# Designing a minibinder against a Deinococcus Xre family regulator

The binder covers a largely helical surface of its target, a DNA-binding Xre family transcriptional regulator from Deinococcus. Two tyrosines offer broad faces for packing there, with an asparagine, an arginine and a lysine nearby.

Target sequence: MSYTHWKLASLLAERGFSAYALAKASGISQPNTIYRIAKPGHEPKRVDLPTLTAVLDGLRKLTGEDIQIADVLEYVPDLES

Starting binder, 75 residues: HMSGIDRSIYRFAQDAQRIAFRILANNDPDSLRARKAMEIVYQSVYVMDTINEGGSLEEVLAAADELLALIRAAQ

Here is the predicted structure of the unmutated complex.
Amino acid sequence: MSYTHWKLASLLAERGFSAYALAKASGISQPNTIYRIAKPGHEPKRVDLPTLTAVLDGLRKLTGEDIQIADVLEYVPDLES
Amino acid sequence: HMSGIDRSIYRFAQDAQRIAFRILANNDPDSLRARKAMEIVYQSVYVMDTINEGGSLEEVLAAADELLALIRAAQ
Repeated sequence: MSYTHWKLASLLAERGFSAYALAKASGISQPNTIYRIAKPGHEPKRVDLPTLTAVLDGLRKLTGEDIQIADVLEYVPDLES
Repeated sequence: HMSGIDRSIYRFAQDAQRIAFRILANNDPDSLRARKAMEIVYQSVYVMDTINEGGSLEEVLAAADELLALIRAAQ
């Protein structure tokens, strides 16, 4: 079956940053919003677009890389022969 | 509307999170202490969310027990 996969926790781990560091870099006023979606092994049901922007901005600040949506969210379509 | 016991557990989760933030602010993010503090942050959010979303007392107590276990493991 097709599915989406949220990759924020693994990206943070790969780059050596905590969700705490991301929450600070993102400038989000309610940092628990970041912690809900950064927990390892947890797939969020919803991420608001302003939150997604804050995450991407924070990740760019922390990493210095050209972070894009595909780095934090993957779509895996159903395979066909 | 929270019950009195829900309010007490919510405050416990907030206090645990504040302590964890102090640890995170004063330690290398790669350190074991910082990683254990992040576990406390994640569980404290889960406790607060369980209460806010109307979880049963059994669910709230189980979440709080796990938070307490994480705090004890970090000492």

On the binder's first helix, F21 and L24 lie against target Y20, and Q17 hydrogen-bonds to target N32. On its second, M38, V41, Y42 and V45 join F21 around target Y35, while D49 pairs with target R36.

All structures here are computed, so every effect on binding is a prediction, not a measurement. Each trial starts from the best design so far, called the reference, and its replacements carry forward only if the variant becomes the new reference.

## 1. Q17K/Y42R

Binder Q17 hydrogen-bonds to target N32, and Y42 rests against target A19, Y35, A38, K39 and P40. The predicted interface for Q17K/Y42R is far worse than that of the reference. No reliable binding pose emerges. Two added positive charges may suit this basic surface poorly, though their effects cannot be separated.

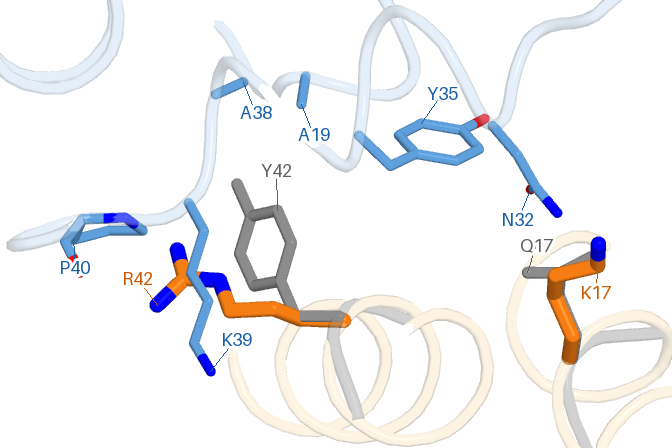
Q17K/Y42R overlaid on the reference pose near target N32 and Y35, with old side chains gray, new ones orange and target residues blue. In every panel, a dashed line is a polar contact in that particular model; the text goes by what most predictions agree on, which may be fewer bonds.

## 2. L24M/D30G/S44T/T50I

Binder L24 contacts target Y20, and loop residue D30 grazes target G16; S44 and T50 have no steady partner. Judged against the reference, this variant's modelled hold is far looser. Its placement is uncertain, so contacts cannot identify the cause.

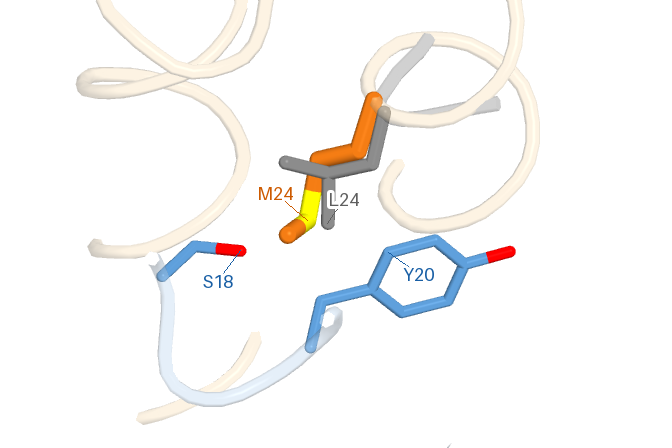
L24M overlaid on the reference pose beside target S18 and Y20.

## 3. L24A/Y42V

Binder L24 covers target Y20, while Y42 spans the patch around target Y35 and K39. Should the binder carry L24A/Y42V, its affinity is expected to fall sharply. The complex cannot be modelled with confidence. Shrinking both side chains may remove too much packing surface.

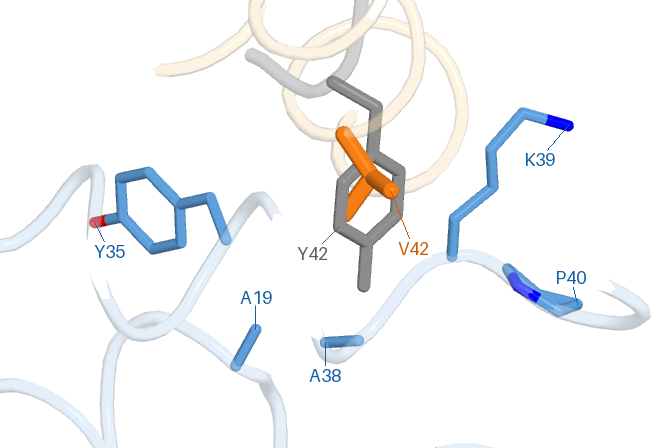
Y42V beside target A19, Y35, A38, K39 and P40.

## 4. L24M/D49Q

Binder L24 touches target Y20, and D49 forms a salt bridge with target R36. The computed interface for L24M/D49Q is much poorer than the reference's, with no dependable pose. Neutral glutamine cannot keep the charge pair, a plausible cost, but the methionine may also contribute.

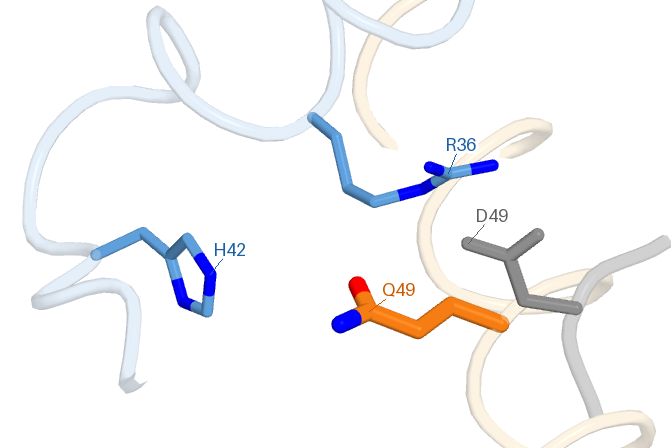
D49Q beside target R36 and H42.

## 5. M38D

M38, on the binder's second helix, lies against target S18, A19, Y20 and Y35. The variant's predicted hold is far firmer, and it becomes the reference. D38 still touches target Y35 and now hydrogen-bonds to it, while binder F21 gains contact with target P31. A short hydrogen-bond acceptor apparently suits this spot better than a long, nonpolar chain.

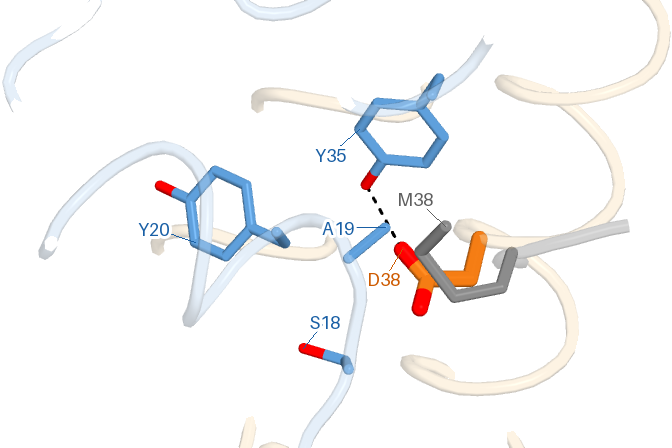
M38D among target S18, A19, Y20 and Y35.

## 6. L24A

L24, on the binder's first helix, leans on target Y20. With L24A, expected affinity falls steeply. Alanine only brushes the ring, although binder A25 now meets it. In this setting, those methyl groups seem a poor substitute for leucine's larger surface.

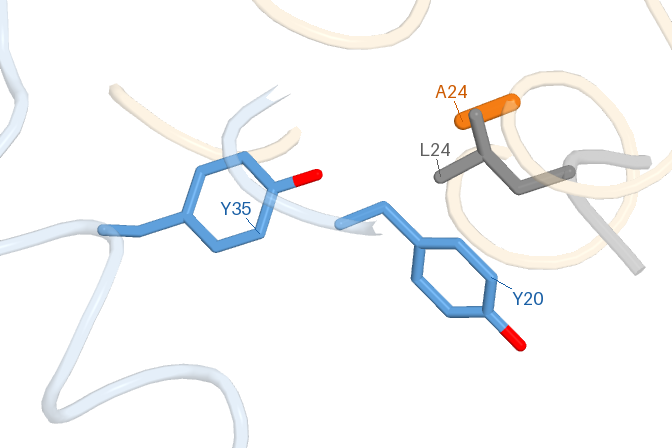
L24A beside target Y20 and Y35.

## 7. L32E

L32, on the binder's second helix, makes no lasting target contact. The predicted interface for L32E is about equal to that of the reference, which stays. Glutamate finds no partner either, probably explaining why the new charge matters little.

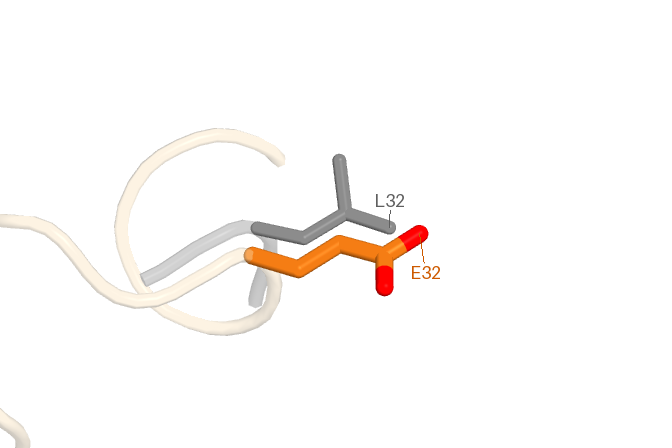
L32E, with no target residue close enough to draw.

## 8. L24N

Binder L24, against target Y20, gives way to a polar residue of similar size. Judged against the reference, the modelled hold is looser. Asparagine still reaches that tyrosine, but its amide is probably less suited to burial against the ring.

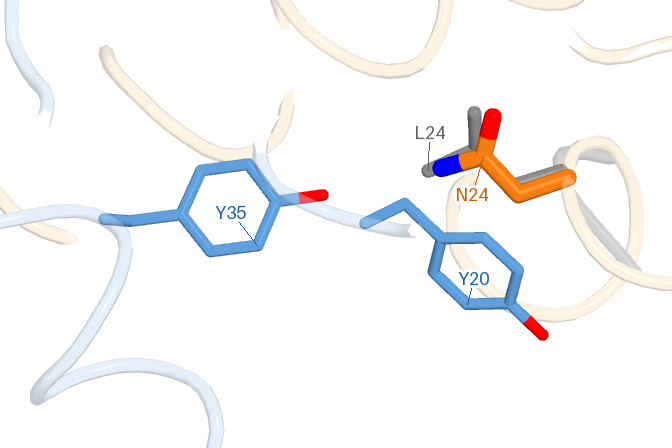
L24N beside target Y20 and Y35.

## 9. V45L

V45, on the binder's second helix, sits against target N32 and R36. Should the binder carry V45L, its predicted affinity drops greatly. Leucine keeps both contacts, but binder D49 loses its packing against target R36. The longer side chain may disturb that neighboring pair.

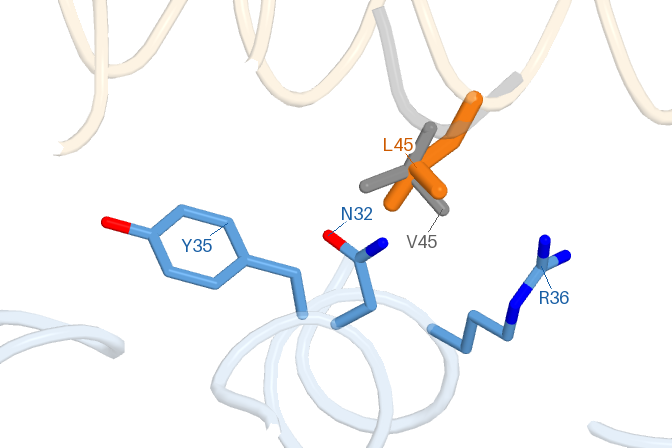
V45L beside target N32, Y35 and R36.

## 10. V45A

The same valine, touching target N32 and R36, is now shortened. The computed interface for V45A is far worse than the reference's. Alanine only skims target N32, Y35 and R36, although binder Q17 gains packing against N32. Together with trial 9, this suggests a space closely matched to valine.

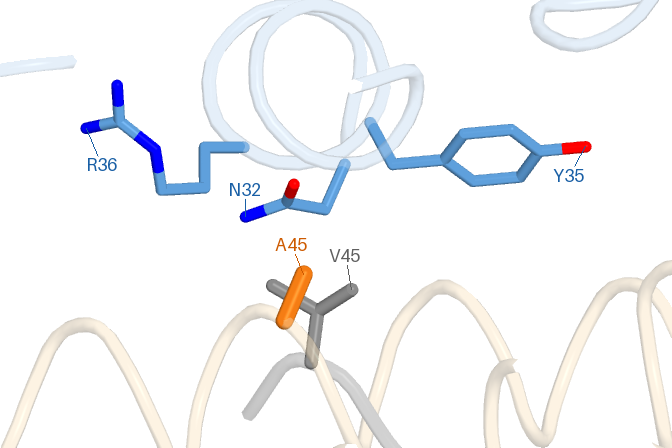
V45A beside target N32, Y35 and R36.

## 11. F21Y/A25G/Y42R/D49Y

Binder F21 contacts target Y20, P31 and Y35, and A25 grazes Y20. Binder Y42 covers the patch around target A38, bonding to its backbone, and D49 pairs with target R36. The variant's predicted hold is much looser, and its pose is unresolved. A lost salt bridge and a helix-weakening glycine are among several possible causes.

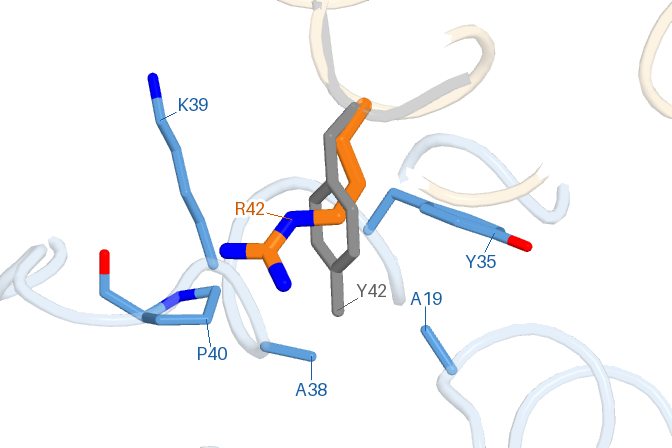
Y42R overlaid on the reference pose near target Y35, A38 and K39.

## 12. L24V

Binder L24, on target Y20, becomes shorter but stays nonpolar. With L24V, affinity is expected to fall. Valine keeps the contact and binder A25 joins in, so contacts alone do not explain the loss. Valine's lower preference for helices may contribute.

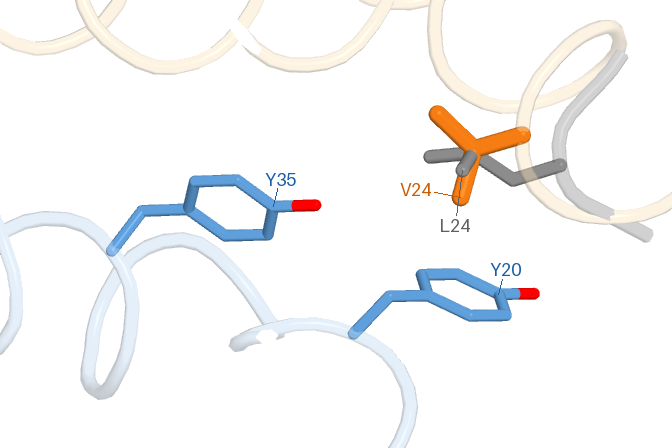
L24V beside target Y20 and Y35.

## 13. Q17N/Q43T

Binder Q17 hydrogen-bonds to target N32, while Q43, on the second helix, has no steady partner. The predicted interface for Q17N/Q43T is better, making this the new reference. N17 keeps the bond, and T43 makes no lasting contact. A shorter amide may be easier to hold in place, but neither replacement is tested alone.

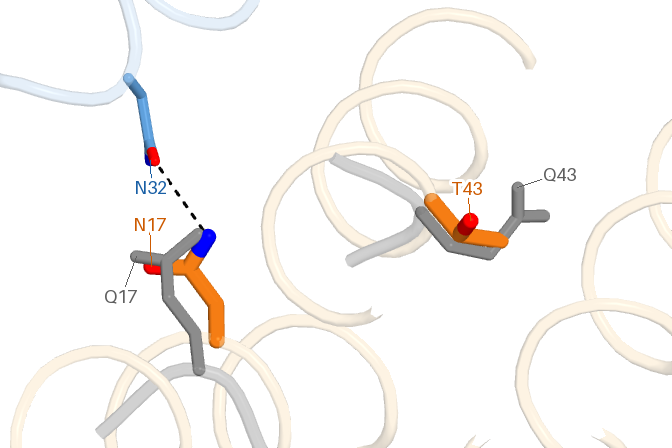
Q17N/Q43T with target N32.

## 14. F21M/L24K/V41T/V45A

Binder F21 touches target Y20, P31, N32 and Y35. Binder L24 and V41 meet target Y20 and Y35 respectively, and V45 meets target N32 and R36. Against the reference, the modelled hold is far looser. No trustworthy pose results, perhaps because so much nonpolar packing changes together. V45A is already costly alone in trial 10.

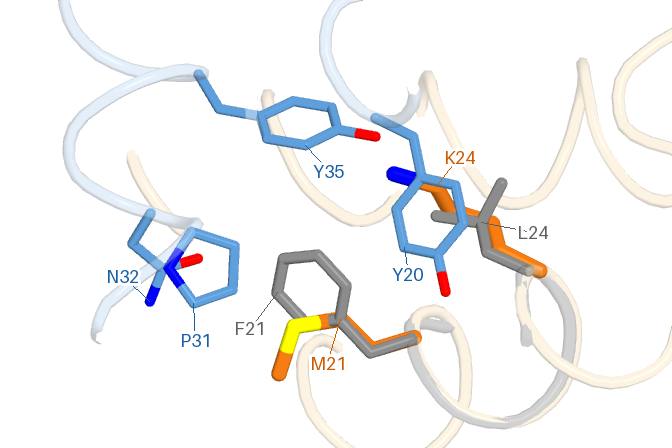
F21M/L24K overlaid on the reference pose near target Y20, P31, N32 and Y35.

## 15. Y42L/A74L

Binder Y42 contacts target Y35, A38, K39 and P40 and bonds to the A38 backbone; A74, on the binder's third helix, has no steady contact. With Y42L/A74L, predicted affinity holds roughly steady, and the reference stays.

L42 gives up target P40 and the backbone bond. Binder D38 gains hydrogen bonds to the backbone of target A19 and Y20, and T43 gains one to target K39. Meanwhile, binder F21 loses packing against target Y20, as does D49 against target R36. The gains and losses may cancel.

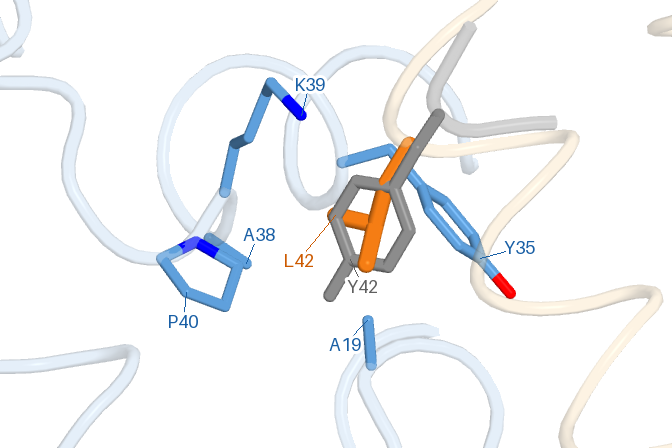
Y42L beside target A19, Y35, A38, K39 and P40.

## 16. N17D/F21V/L24E/D49K

Binder N17 bonds to target N32, F21 spans both target tyrosines, L24 touches target Y20, and D49 pairs with target R36. The computed interface is far worse than the reference's, with no convincing placement. Lysine facing arginine could be repulsive, though any of the replacements may share the blame.

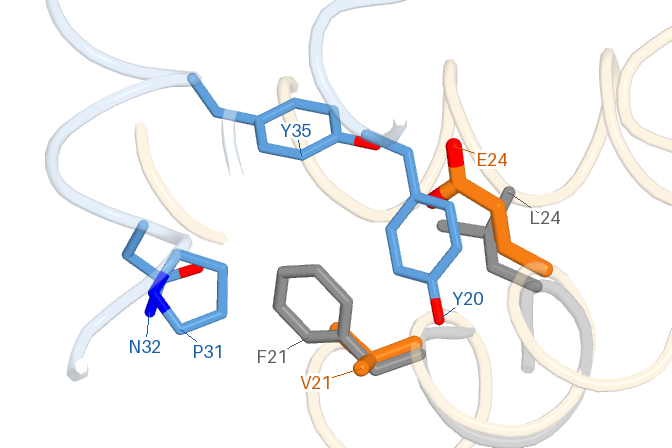
F21V/L24E overlaid on the reference pose near target Y20, P31, N32 and Y35.

## 17. L24A/L32E/K36R/Y42L

Binder L24 contacts target Y20, and Y42 contacts target Y35, A38, K39 and P40; binder L32 and K36 lack steady partners. This variant's predicted hold is firmer, and it becomes the reference.

Binder A24 and A25 both meet target Y20, and L42 fits against target A19, Y35, A38 and K39. Binder D38 gains bonds to the backbone of target A19 and Y20, while D49 loses packing against target R36. The binder's E32 and R36 make no lasting contact. Unlike in trial 6, alanine is accommodated, perhaps because smaller residues at both 24 and 42 let the helices settle differently. No single replacement can take the credit.

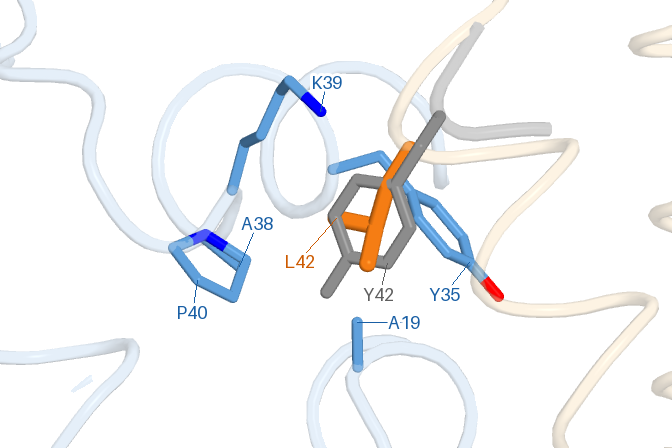
Y42L among target A19, Y35, A38, K39 and P40.

## 18. R35H

R35, on the binder's second helix, hydrogen-bonds to the backbone of target loop residue G16. Should the binder carry R35H, its expected affinity falls sharply. That bond disappears, as does the one from binder N17 to target N32, while H35 and D38 now touch target S18. Histidine is probably too short to replace arginine here.

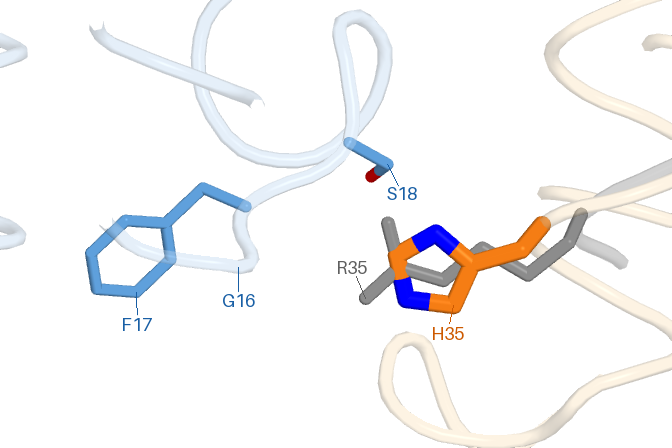
R35H beside target G16, F17 and S18.

## 19. R35Q

Binder R35, bonded to target G16, is exchanged for a neutral amide. The predicted interface for R35Q is far worse than that of the reference. Glutamine makes no steady target contact. Both results at this position suggest that arginine's reach, and possibly its charge, matters.

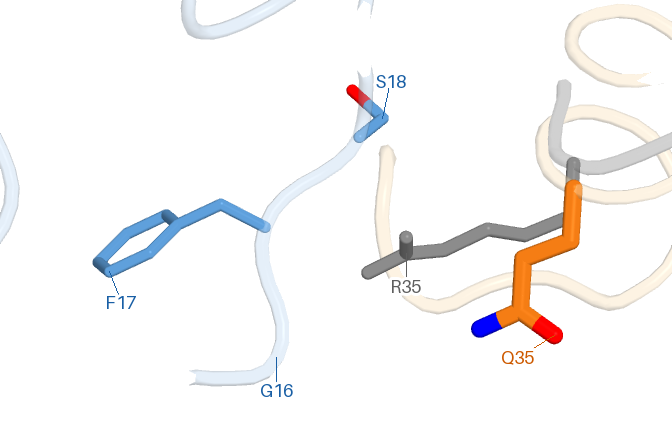
R35Q beside target G16, F17 and S18.

## What this target wants from a binder

The best design comes from trial 17 and carries Q17N/L24A/L32E/K36R/M38D/Y42L/Q43T. Its interface is modelled with confidence and predicted to be far better than the starting one.

Final sequence: HMSGIDRSIYRFAQDANRIAFRIAANNDPDSERARRADEIVLTSVYVMDTINEGGSLEEVLAAADELLALIRAAQ

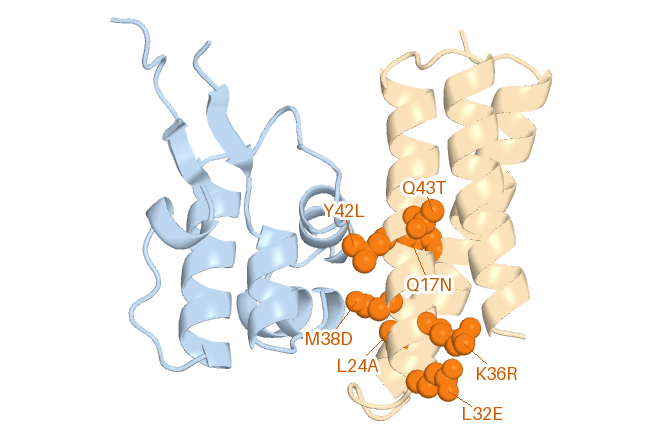
The final complex, with the target pale blue, the binder pale orange and side chains that differ from the start as orange spheres.

The predictions favor a nonpolar center around target Y20 and Y35, supplied by binder F21, A24, A25, V41, L42 and V45. At 45, valine beats both leucine and alanine. Position 24 depends on context: leucine leads in the single replacements, while alanine works in a combination that includes L42.

Around that center, they favor well-placed polar groups on the binder. The clearest are aspartate at 38, bonding to target Y35 and the A19 and Y20 backbone, and arginine at 35, reaching target G16. An amide at 17 meets target N32, and D49 pairs with target R36. The final model also has binder T43, Y46 and E66 engaging target K39, and E53 pairing with target K45, though none is tested alone.

The predictions argue against shortening binder R35 or resizing V45. Less certainly, since the evidence comes from combined replacements, they also disfavor replacing F21 or D49 and placing positive charges at binder positions 17, 24, 42 or 49.